Substitutions in a nanobody against a HicB-like antitoxin

The target was a HicB-like antitoxin domain-containing protein from Bacillota, possibly one domain of a longer chain. Its site spanned strands, neighbouring loops and helices bearing both acidic and hydrophobic side chains.

Target sequence: MVVTYPAIFYKDKDSERFVVVFPDLDNGATQGDNETDAYSMAQDFIGTWLYEYYIDKKEFPKSSNIKDLKIEEDEYSDIKSSFKSLVGIDIDDYVKKMDKSIVKKTLTIPSYLNEMGLKTGLNFSKILQDGLKRELNID

Starting nanobody: EVQLVESGGGLVQAGGSLRLFCAASGFTVSDDIIAWLRQAPGKRREWVALITSSGRAFYADSVKDRFTISRDNAKNTVSLQMNSLKPEDTAIYFCARRVPFRGYLWGQGTQVTVSS

Predicted complex (target, then binder):
């Protein structure tokens, strides 16, 4: 499913960087080193913002009409090089890719299990993952 | 290697002020966006403020005009000045660096409690 949000791309006066602002996402912002990188970072921003909405099956924030966004002057931005654009992602693909990321967990186990596991060369992370998948009824 | 350590949390009365600090190691704070997020008991984590590489600050509507984010490049730290605190500001506050496809790299958090 493709989702889109209008954004303001503010060009930095003193670099090739852009700051990307999403009014519909609580005025949240990201940045990129150049125009292309800023678009990529903007896509990632939408994905991370919507992740919990997607997982919790909550309604996504409403998307405004791009013509209602106003580029505002500030001391950091070259307004003549700044612009508005729609930014879109496939949220299903983003969540699938994000779910493959690895999270580090610090846990405690009885010392005898730790010693036996190390001695026999067990992969603790894989065992934990397999156990969680069984308890959650997923592959 | 890459680490973020929050400090400065505590108990404060409503209307009071508190300053949080985020010490970074393993990277330079001015190379990326650095953000403050918070999580109250039983609620989802929400963003609070962020500072860009150029030093431009952005704020969530709930904290705008009360909170100020700033950066000290010499100390490699980001700070959050919190004024006019309200009980609804009670949360664990996290300093975070944005990581593509992982959301944010977090510190351990610092507890802020605002009593009425």
């Amino acid at each position: 499913m493709v989702v889109t949000y209008p954004a303001i791309f503010y060009k930095d006066k003193d670099s090739e960087r852009f700051v990307v602002v999403f009014p519909d996402l609580d005025n949240g912002a990201t940045q990129g080193d150049n125009e292309t990188d800023a678009y990529s970072m903007a896509q990632d921003f939408i994905g991370t913002w919507l992740y919990e909405y997607y997982i919790d099956k909550k309604e996504f924030p409403k998307s405004s009409n791009i013509k209602d966004l106003k580029i505002e002057e500030d001391e950091y931005s070259d307004i003549k090089s700044s612009f508005k654009s729609l930014v879109g992602i496939d949220i299903d693909d983003y969540v699938k890719k994000m779910d493959k990321s690895i999270v580090k967990k610090t846990l405690t186990i009885p010392s005898y299990l730790n010693e036996m596991g190390l001695k026999t060369g067990l992969n603790f992370s894989k065992i934990l993952q397999d156990g969680l998948k069984r308890e959650l009824n997923i592959d | 290697e890459v680490q973020l350590v929050e400090s400065g949390g505590g108990l404060v009365q409503a209307g009071g002020s508190l300053r949080l600090f985020c010490a970074a190691s393993g990277f330079t704070v001015s190379d990326d966006i650095i953000a403050w997020l918070r999580q109250a008991p039983g609620k989802r984590r929400e963003w609070v403020a962020l500072i860009t590489s150029s030093g431009r600050a952005f704020y969530a509507d709930s904290v705008k005009d009360r909170f100020t984010i700033s950066r000290d490049n010499a100390k490699n730290t980001v700070s959050l000045q919190m004024n006019s605190l309200k009980p609804e500001d009670t949360a664990i506050y996290f300093c975070a660096r944005r990581v593509p496809f992982r959301g944010y790299l977090w510190g351990q958090g610092t507890q802020v409690t605002v009593s009425s």

Residues were numbered sequentially along each chain, not by an antibody scheme. At the start, the binder's CDR2 loop covered target strand residues V19, A29 and Q31, its CDR3 met the helix carrying M41, D44 and F45, and its framework reached target W49 and E52. All structures and effects came from computation rather than experiment.

The first variant combined T52→V and A57→T in CDR2 with P100→Y in CDR3, and was superior to the start by the score. Binder V52 lay against target V19 as threonine had, and position 57 made no lasting contact in either form. Y100 kept proline's contact with target M41 and extended to D44. Broader coverage of the helix was a plausible cause, although no substitution was isolated. All three were carried forward.

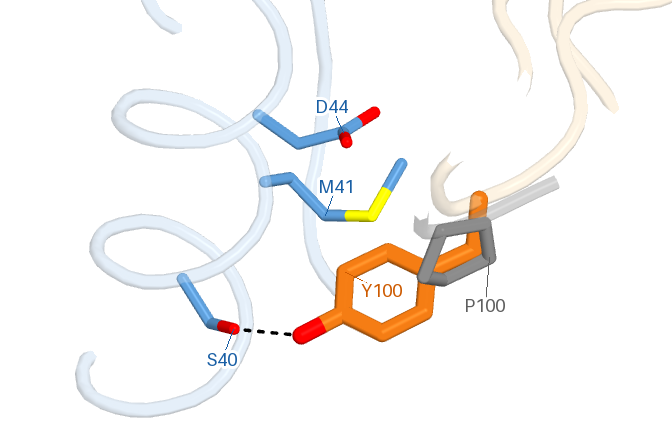
P100→Y beside target S40, M41 and D44, with the old side chain gray, the new one orange and target residues blue. Each close-up shows one of several predicted models, with close polar atoms joined by dashes; only those that persist from model to model count as bonds in the text.

Making S53→Y, R56→L and F58→W together in CDR2 gave a large predicted loss. The variant could not be placed reliably on the target. Previously, binder S53 had hydrogen-bonded to target Q31, R56 had formed a salt bridge with target D74, and F58 had covered target V19, V21 and A29. Lost polar pairing or added bulk could have been responsible.

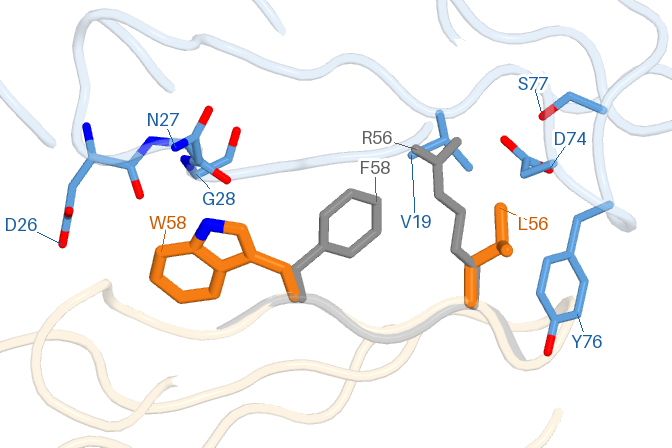
F58→W and R56→L, laid onto the earlier design's pose, with target V19, N27, G28, D74 and Y76.

With G55→F in CDR2, computed binding went down. Glycine had only grazed target Y76. The new ring rested against it, but binder R56 lost its own packing there, suggesting that one contact had displaced another. Glycine was retained.

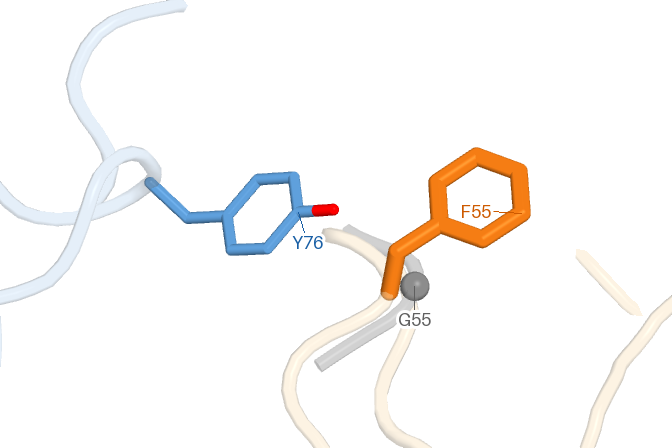
G55→F beside target Y76.

Pairing S54→F in CDR2 with R98→Y in CDR3 was inferior by the score. Binder F54 pressed against target D12, V19 and Y76, where serine had made little contact. Y98 exchanged arginine's salt bridge to target D44 for hydrogen bonds to D44, F45 and T48. Elsewhere, binder R56 lost its packing with target Y76, as did F58 with target A29, which may have offset the additions. The pair was set aside.

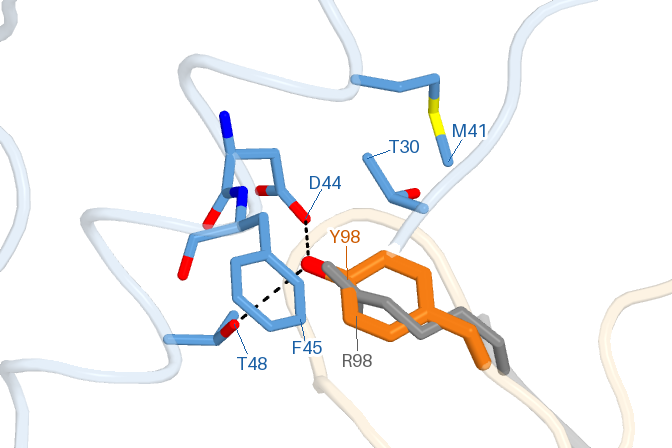
R98→Y among target M41, D44, F45 and T48.

A variant with R56→F in CDR2 and V99→T and Y100→I in CDR3 was predicted to bind much more weakly. No dependable pose emerged. Binder V99 had been marginal to the interface, but the other substitutions removed the charge paired with target D74 and the ring lying on target M41 and D44. Either loss might have mattered.

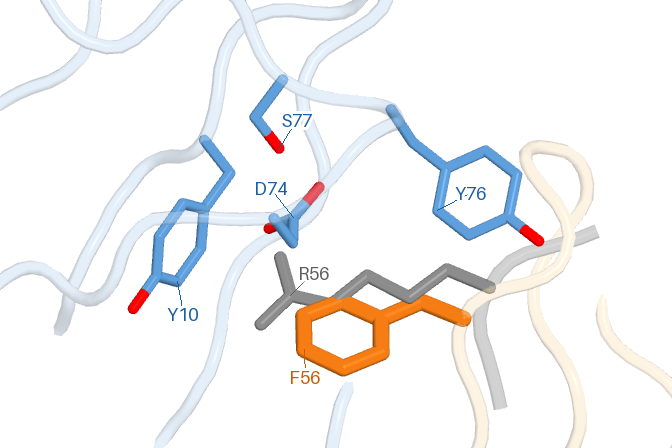
R56→F near target Y10, D74, Y76 and S77.

The single substitution D32→H in CDR1 brought a predicted gain. Histidine, like aspartate, only brushed target Q31, so the benefit seemed indirect. Binder D31 gained a salt bridge to target R17, W47 gained packing against target N27, and the G55 backbone hydrogen-bonded to target Y76. Removing a negative charge beside D31 may have let the loop settle differently. This became the best design so far.

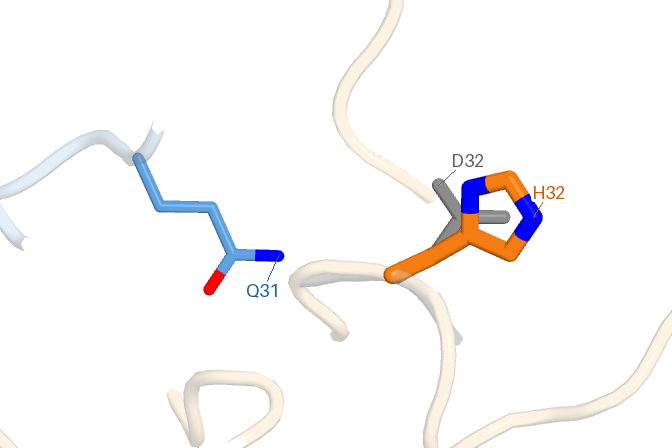
D32→H beside target Q31.

On that background, S54→F alone sent computed binding sharply down. The ring added target D12 and V19 to serine's contact with Y76. However, binder G55 lost its new hydrogen bond, and packing disappeared between binder S53 and target R17 and between binder R44 and target E52. Accommodating the ring apparently cost more than it contributed.

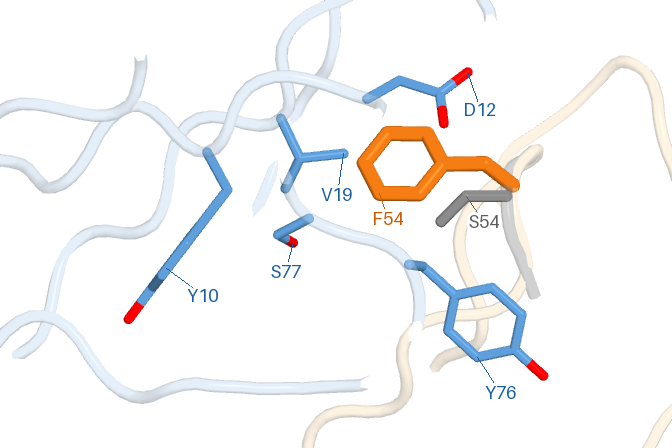
S54→F near target Y10, D12, V19 and Y76.

S54→F and R98→Y were then combined again, now with H32 present, and the variant was predicted to bind more tightly than the best design so far. Binder Y98 again replaced the salt bridge with hydrogen bonds to target D44, T48 and the backbone of D44 and F45, while packing against M41 and F45. Binder F54 now lay against target D12, R17, V19 and Q31, without packing on Y76.

Only R98→Y separated this variant from the preceding one, so tyrosine made the difference in that setting, probably because its ring and hydroxyl suited a partly hydrophobic, partly polar patch. The pair's earlier predicted loss showed that its value also depended on binder position 32. Both substitutions were carried forward.

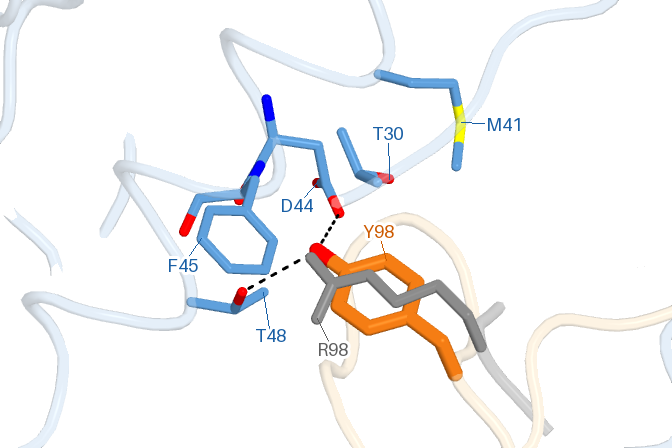
R98→Y with target T30, M41, D44, F45 and T48.

Combining R56→K in CDR2 with Y104→I in CDR3 was far inferior by the score. Lysine kept the salt bridge to target D74 and touched Y10, but lacked arginine's packing on Y76 and hydrogen bond to S77. Binder position 104 lost its faint contact with target A29, and the nanobody shifted. Charge alone may have been insufficient at position 56, though I104 could also have contributed.

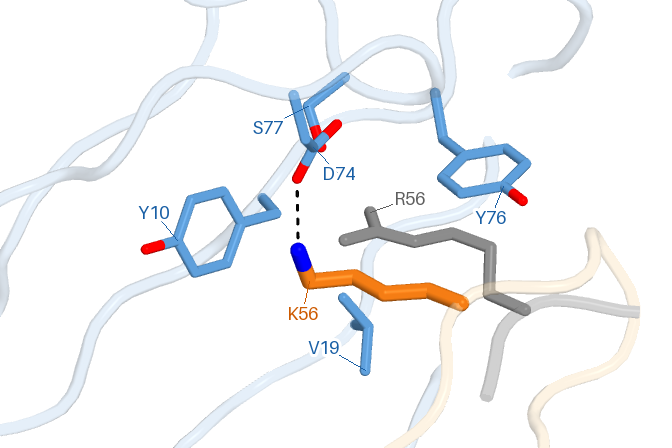
R56→K among target Y10, D74, Y76 and S77.

F54→M in CDR2, with F101→M and R102→L in CDR3, produced a large predicted loss. Binder M54 kept most of the ring's contacts but missed target Q31. Whereas F101 had spread across target Y94, K97 and M98, methionine packed only on K97, though the backbone hydrogen bond to target D44 survived. Closer contact between binder L102 and target I138 apparently did not compensate for the missing rings.

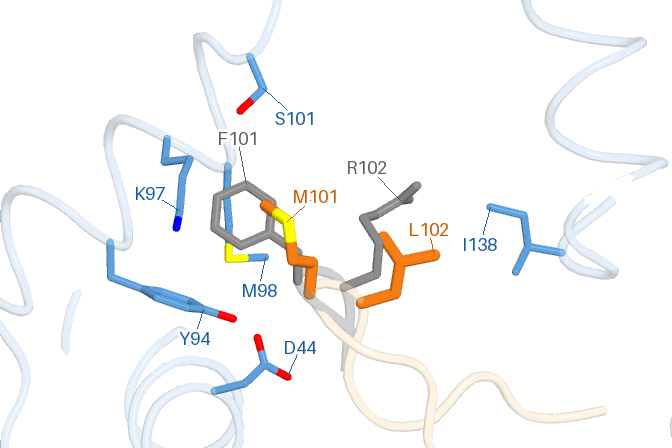
F101→M and R102→L near target D44, Y94, K97, M98 and I138.

When F54→D in CDR2 accompanied the CDR3 reversion Y100→P, computed binding fell steeply. Aspartate gave up the ring's packing and put a negative charge near target D12, where repulsion was likely. Proline still touched target M41 but no longer D44. The binder also moved, and its R44 lost a salt bridge to target E52.

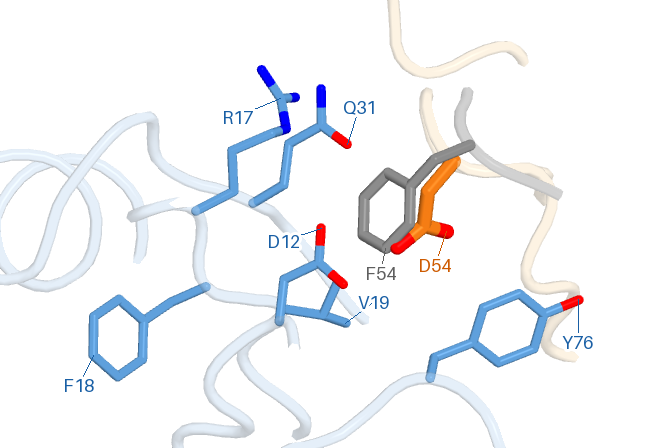
F54→D near target D12, R17, V19 and Q31.

The variant carrying G26→E, F54→Y and Y98→G, one in each CDR, was far inferior by the score. Its position on the target was too uncertain to assign contacts. Binder G26 had scarcely reached target N137, whereas F54 and Y98 had been closely engaged. Removing the side chain that gripped the target helix was a likely contributor, but was not tested separately.

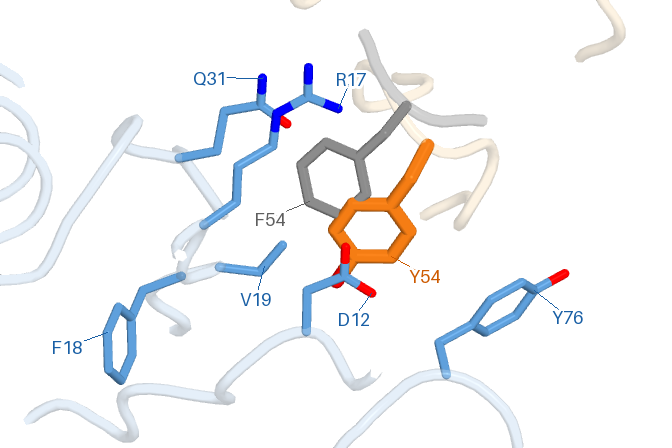
F54→Y with target D12, R17, V19 and Q31.

L50→F and F58→I, both in CDR2, were together predicted to weaken binding greatly. Binder F50 added target G28 to leucine's contact with A29, while I58 touched target V21 instead of V19 and A29. Binder V52 and F54 both lost target Q31, and the R44 salt bridge to target E52 disappeared. A ring at position 50 seemed unable to stand in for one at 58.

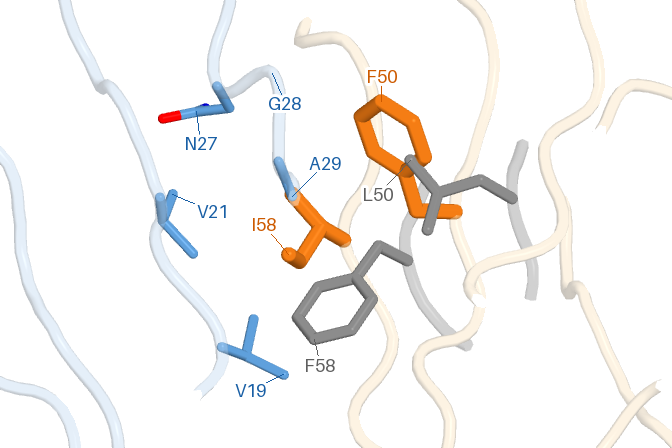
L50→F and F58→I against target V19, V21, G28 and A29.

F54→Y in CDR2, joined by V99→I and F101→R in CDR3, also led to a large predicted loss. Binder Y54 stayed on target D12 and V19 but exchanged R17 and Q31 for Y76, and binder I99 remained peripheral. R101 preserved the backbone hydrogen bond to target D44 but none of the packing on Y94, K97 and M98. A charged side chain probably suited that patch poorly, especially beside a lysine.

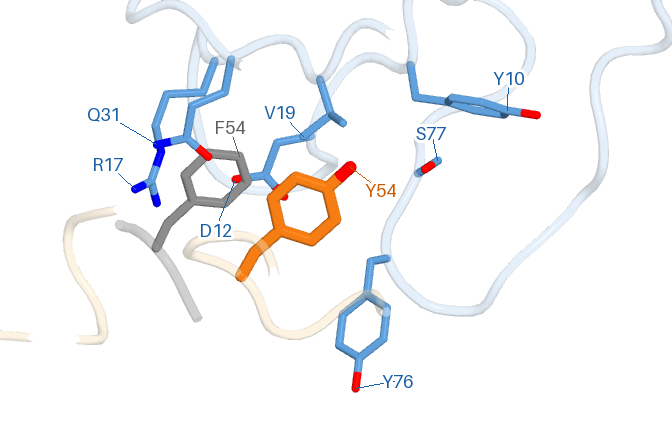
F54→Y among target D12, R17, V19, Q31 and Y76.

With S53→N alone in CDR2, computed binding went far down. Asparagine kept serine's hydrogen bonding to target Q31, packed against it and also bonded to R17. Meanwhile, binder F54 lost contact with target Q31, and Y98 lost its bond to the target D44 backbone. The larger residue may have disturbed the fit, but the contacts did not explain so large an effect.

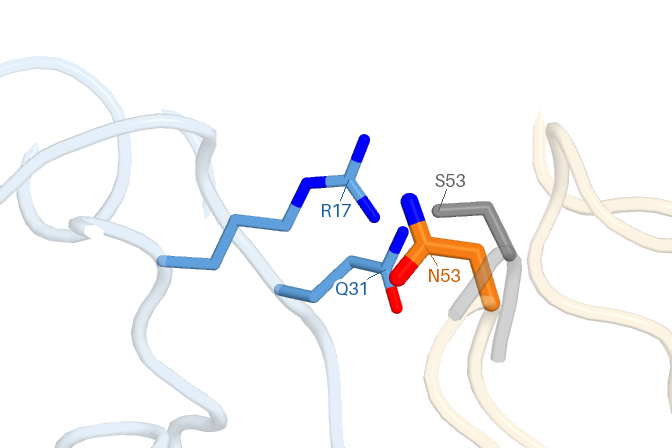
S53→N beside target R17 and Q31.

The CDR3 reversion Y98→R, made with F101→L, was predicted to bind far more weakly. Arginine restored the salt bridge to target D44 and still touched F45, but lacked tyrosine's hydrogen-bond network and M41 contact. Leucine reached target Y94 but not K97 or M98, and the pose changed. This was consistent with a preference for aromatic residues at both positions, without separating them.

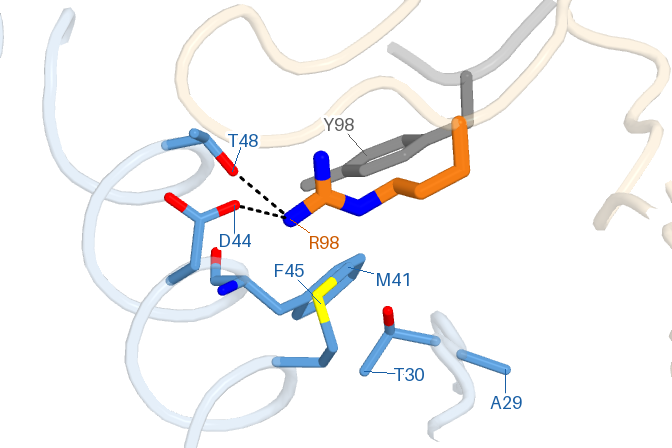
Y98→R among target M41, D44, F45 and T48.

The best design overall carried D32→H, T52→V, S54→F, A57→T, R98→Y and P100→Y. It was far superior to the start by the score, and its interface was predicted with confidence.

Final nanobody: EVQLVESGGGLVQAGGSLRLFCAASGFTVSDHIIAWLRQAPGKRREWVALIVSFGRTFYADSVKDRFTISRDNAKNTVSLQMNSLKPEDTAIYFCARYVYFRGYLWGQGTQVTVSS

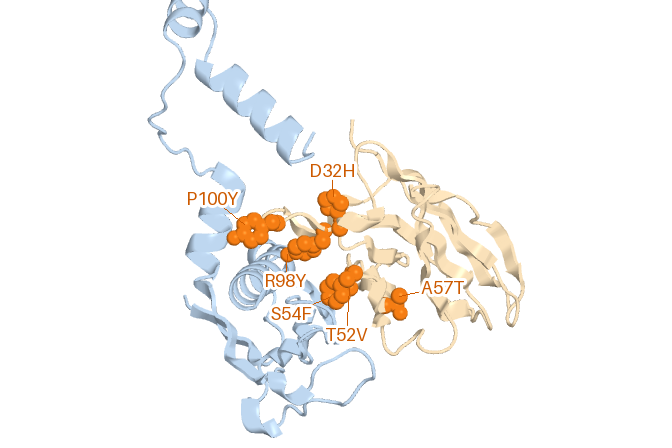
The whole final complex, with the target pale blue, the binder pale orange and side chains that differ from the start as orange spheres.

Against the target's helices, the predictions favored an aromatic CDR3: Y98 to pack and hydrogen-bond around target M41, D44, F45 and T48, Y100 alongside it, and F101 across target Y94, K97 and M98. In CDR2 they favored a small S53 bonded to target Q31, glycine at 55, arginine at 56 facing target D74, and L50 and F58 over target A29. Binder F54 was favored only in company with H32 and Y98. Framework W47 on target N27, G28 and W49, and R44 paired with target E52, also supported the modelled interface but were never varied.

The predictions disfavored enlarging binder positions 53 or 55. On the less direct evidence of combined substitutions, they also disfavored replacing R56, placing an acid near target D12, or removing the rings at binder positions 58, 98, 100 and 101. Extra contacts at one position often accompanied a predicted loss when established contacts elsewhere gave way.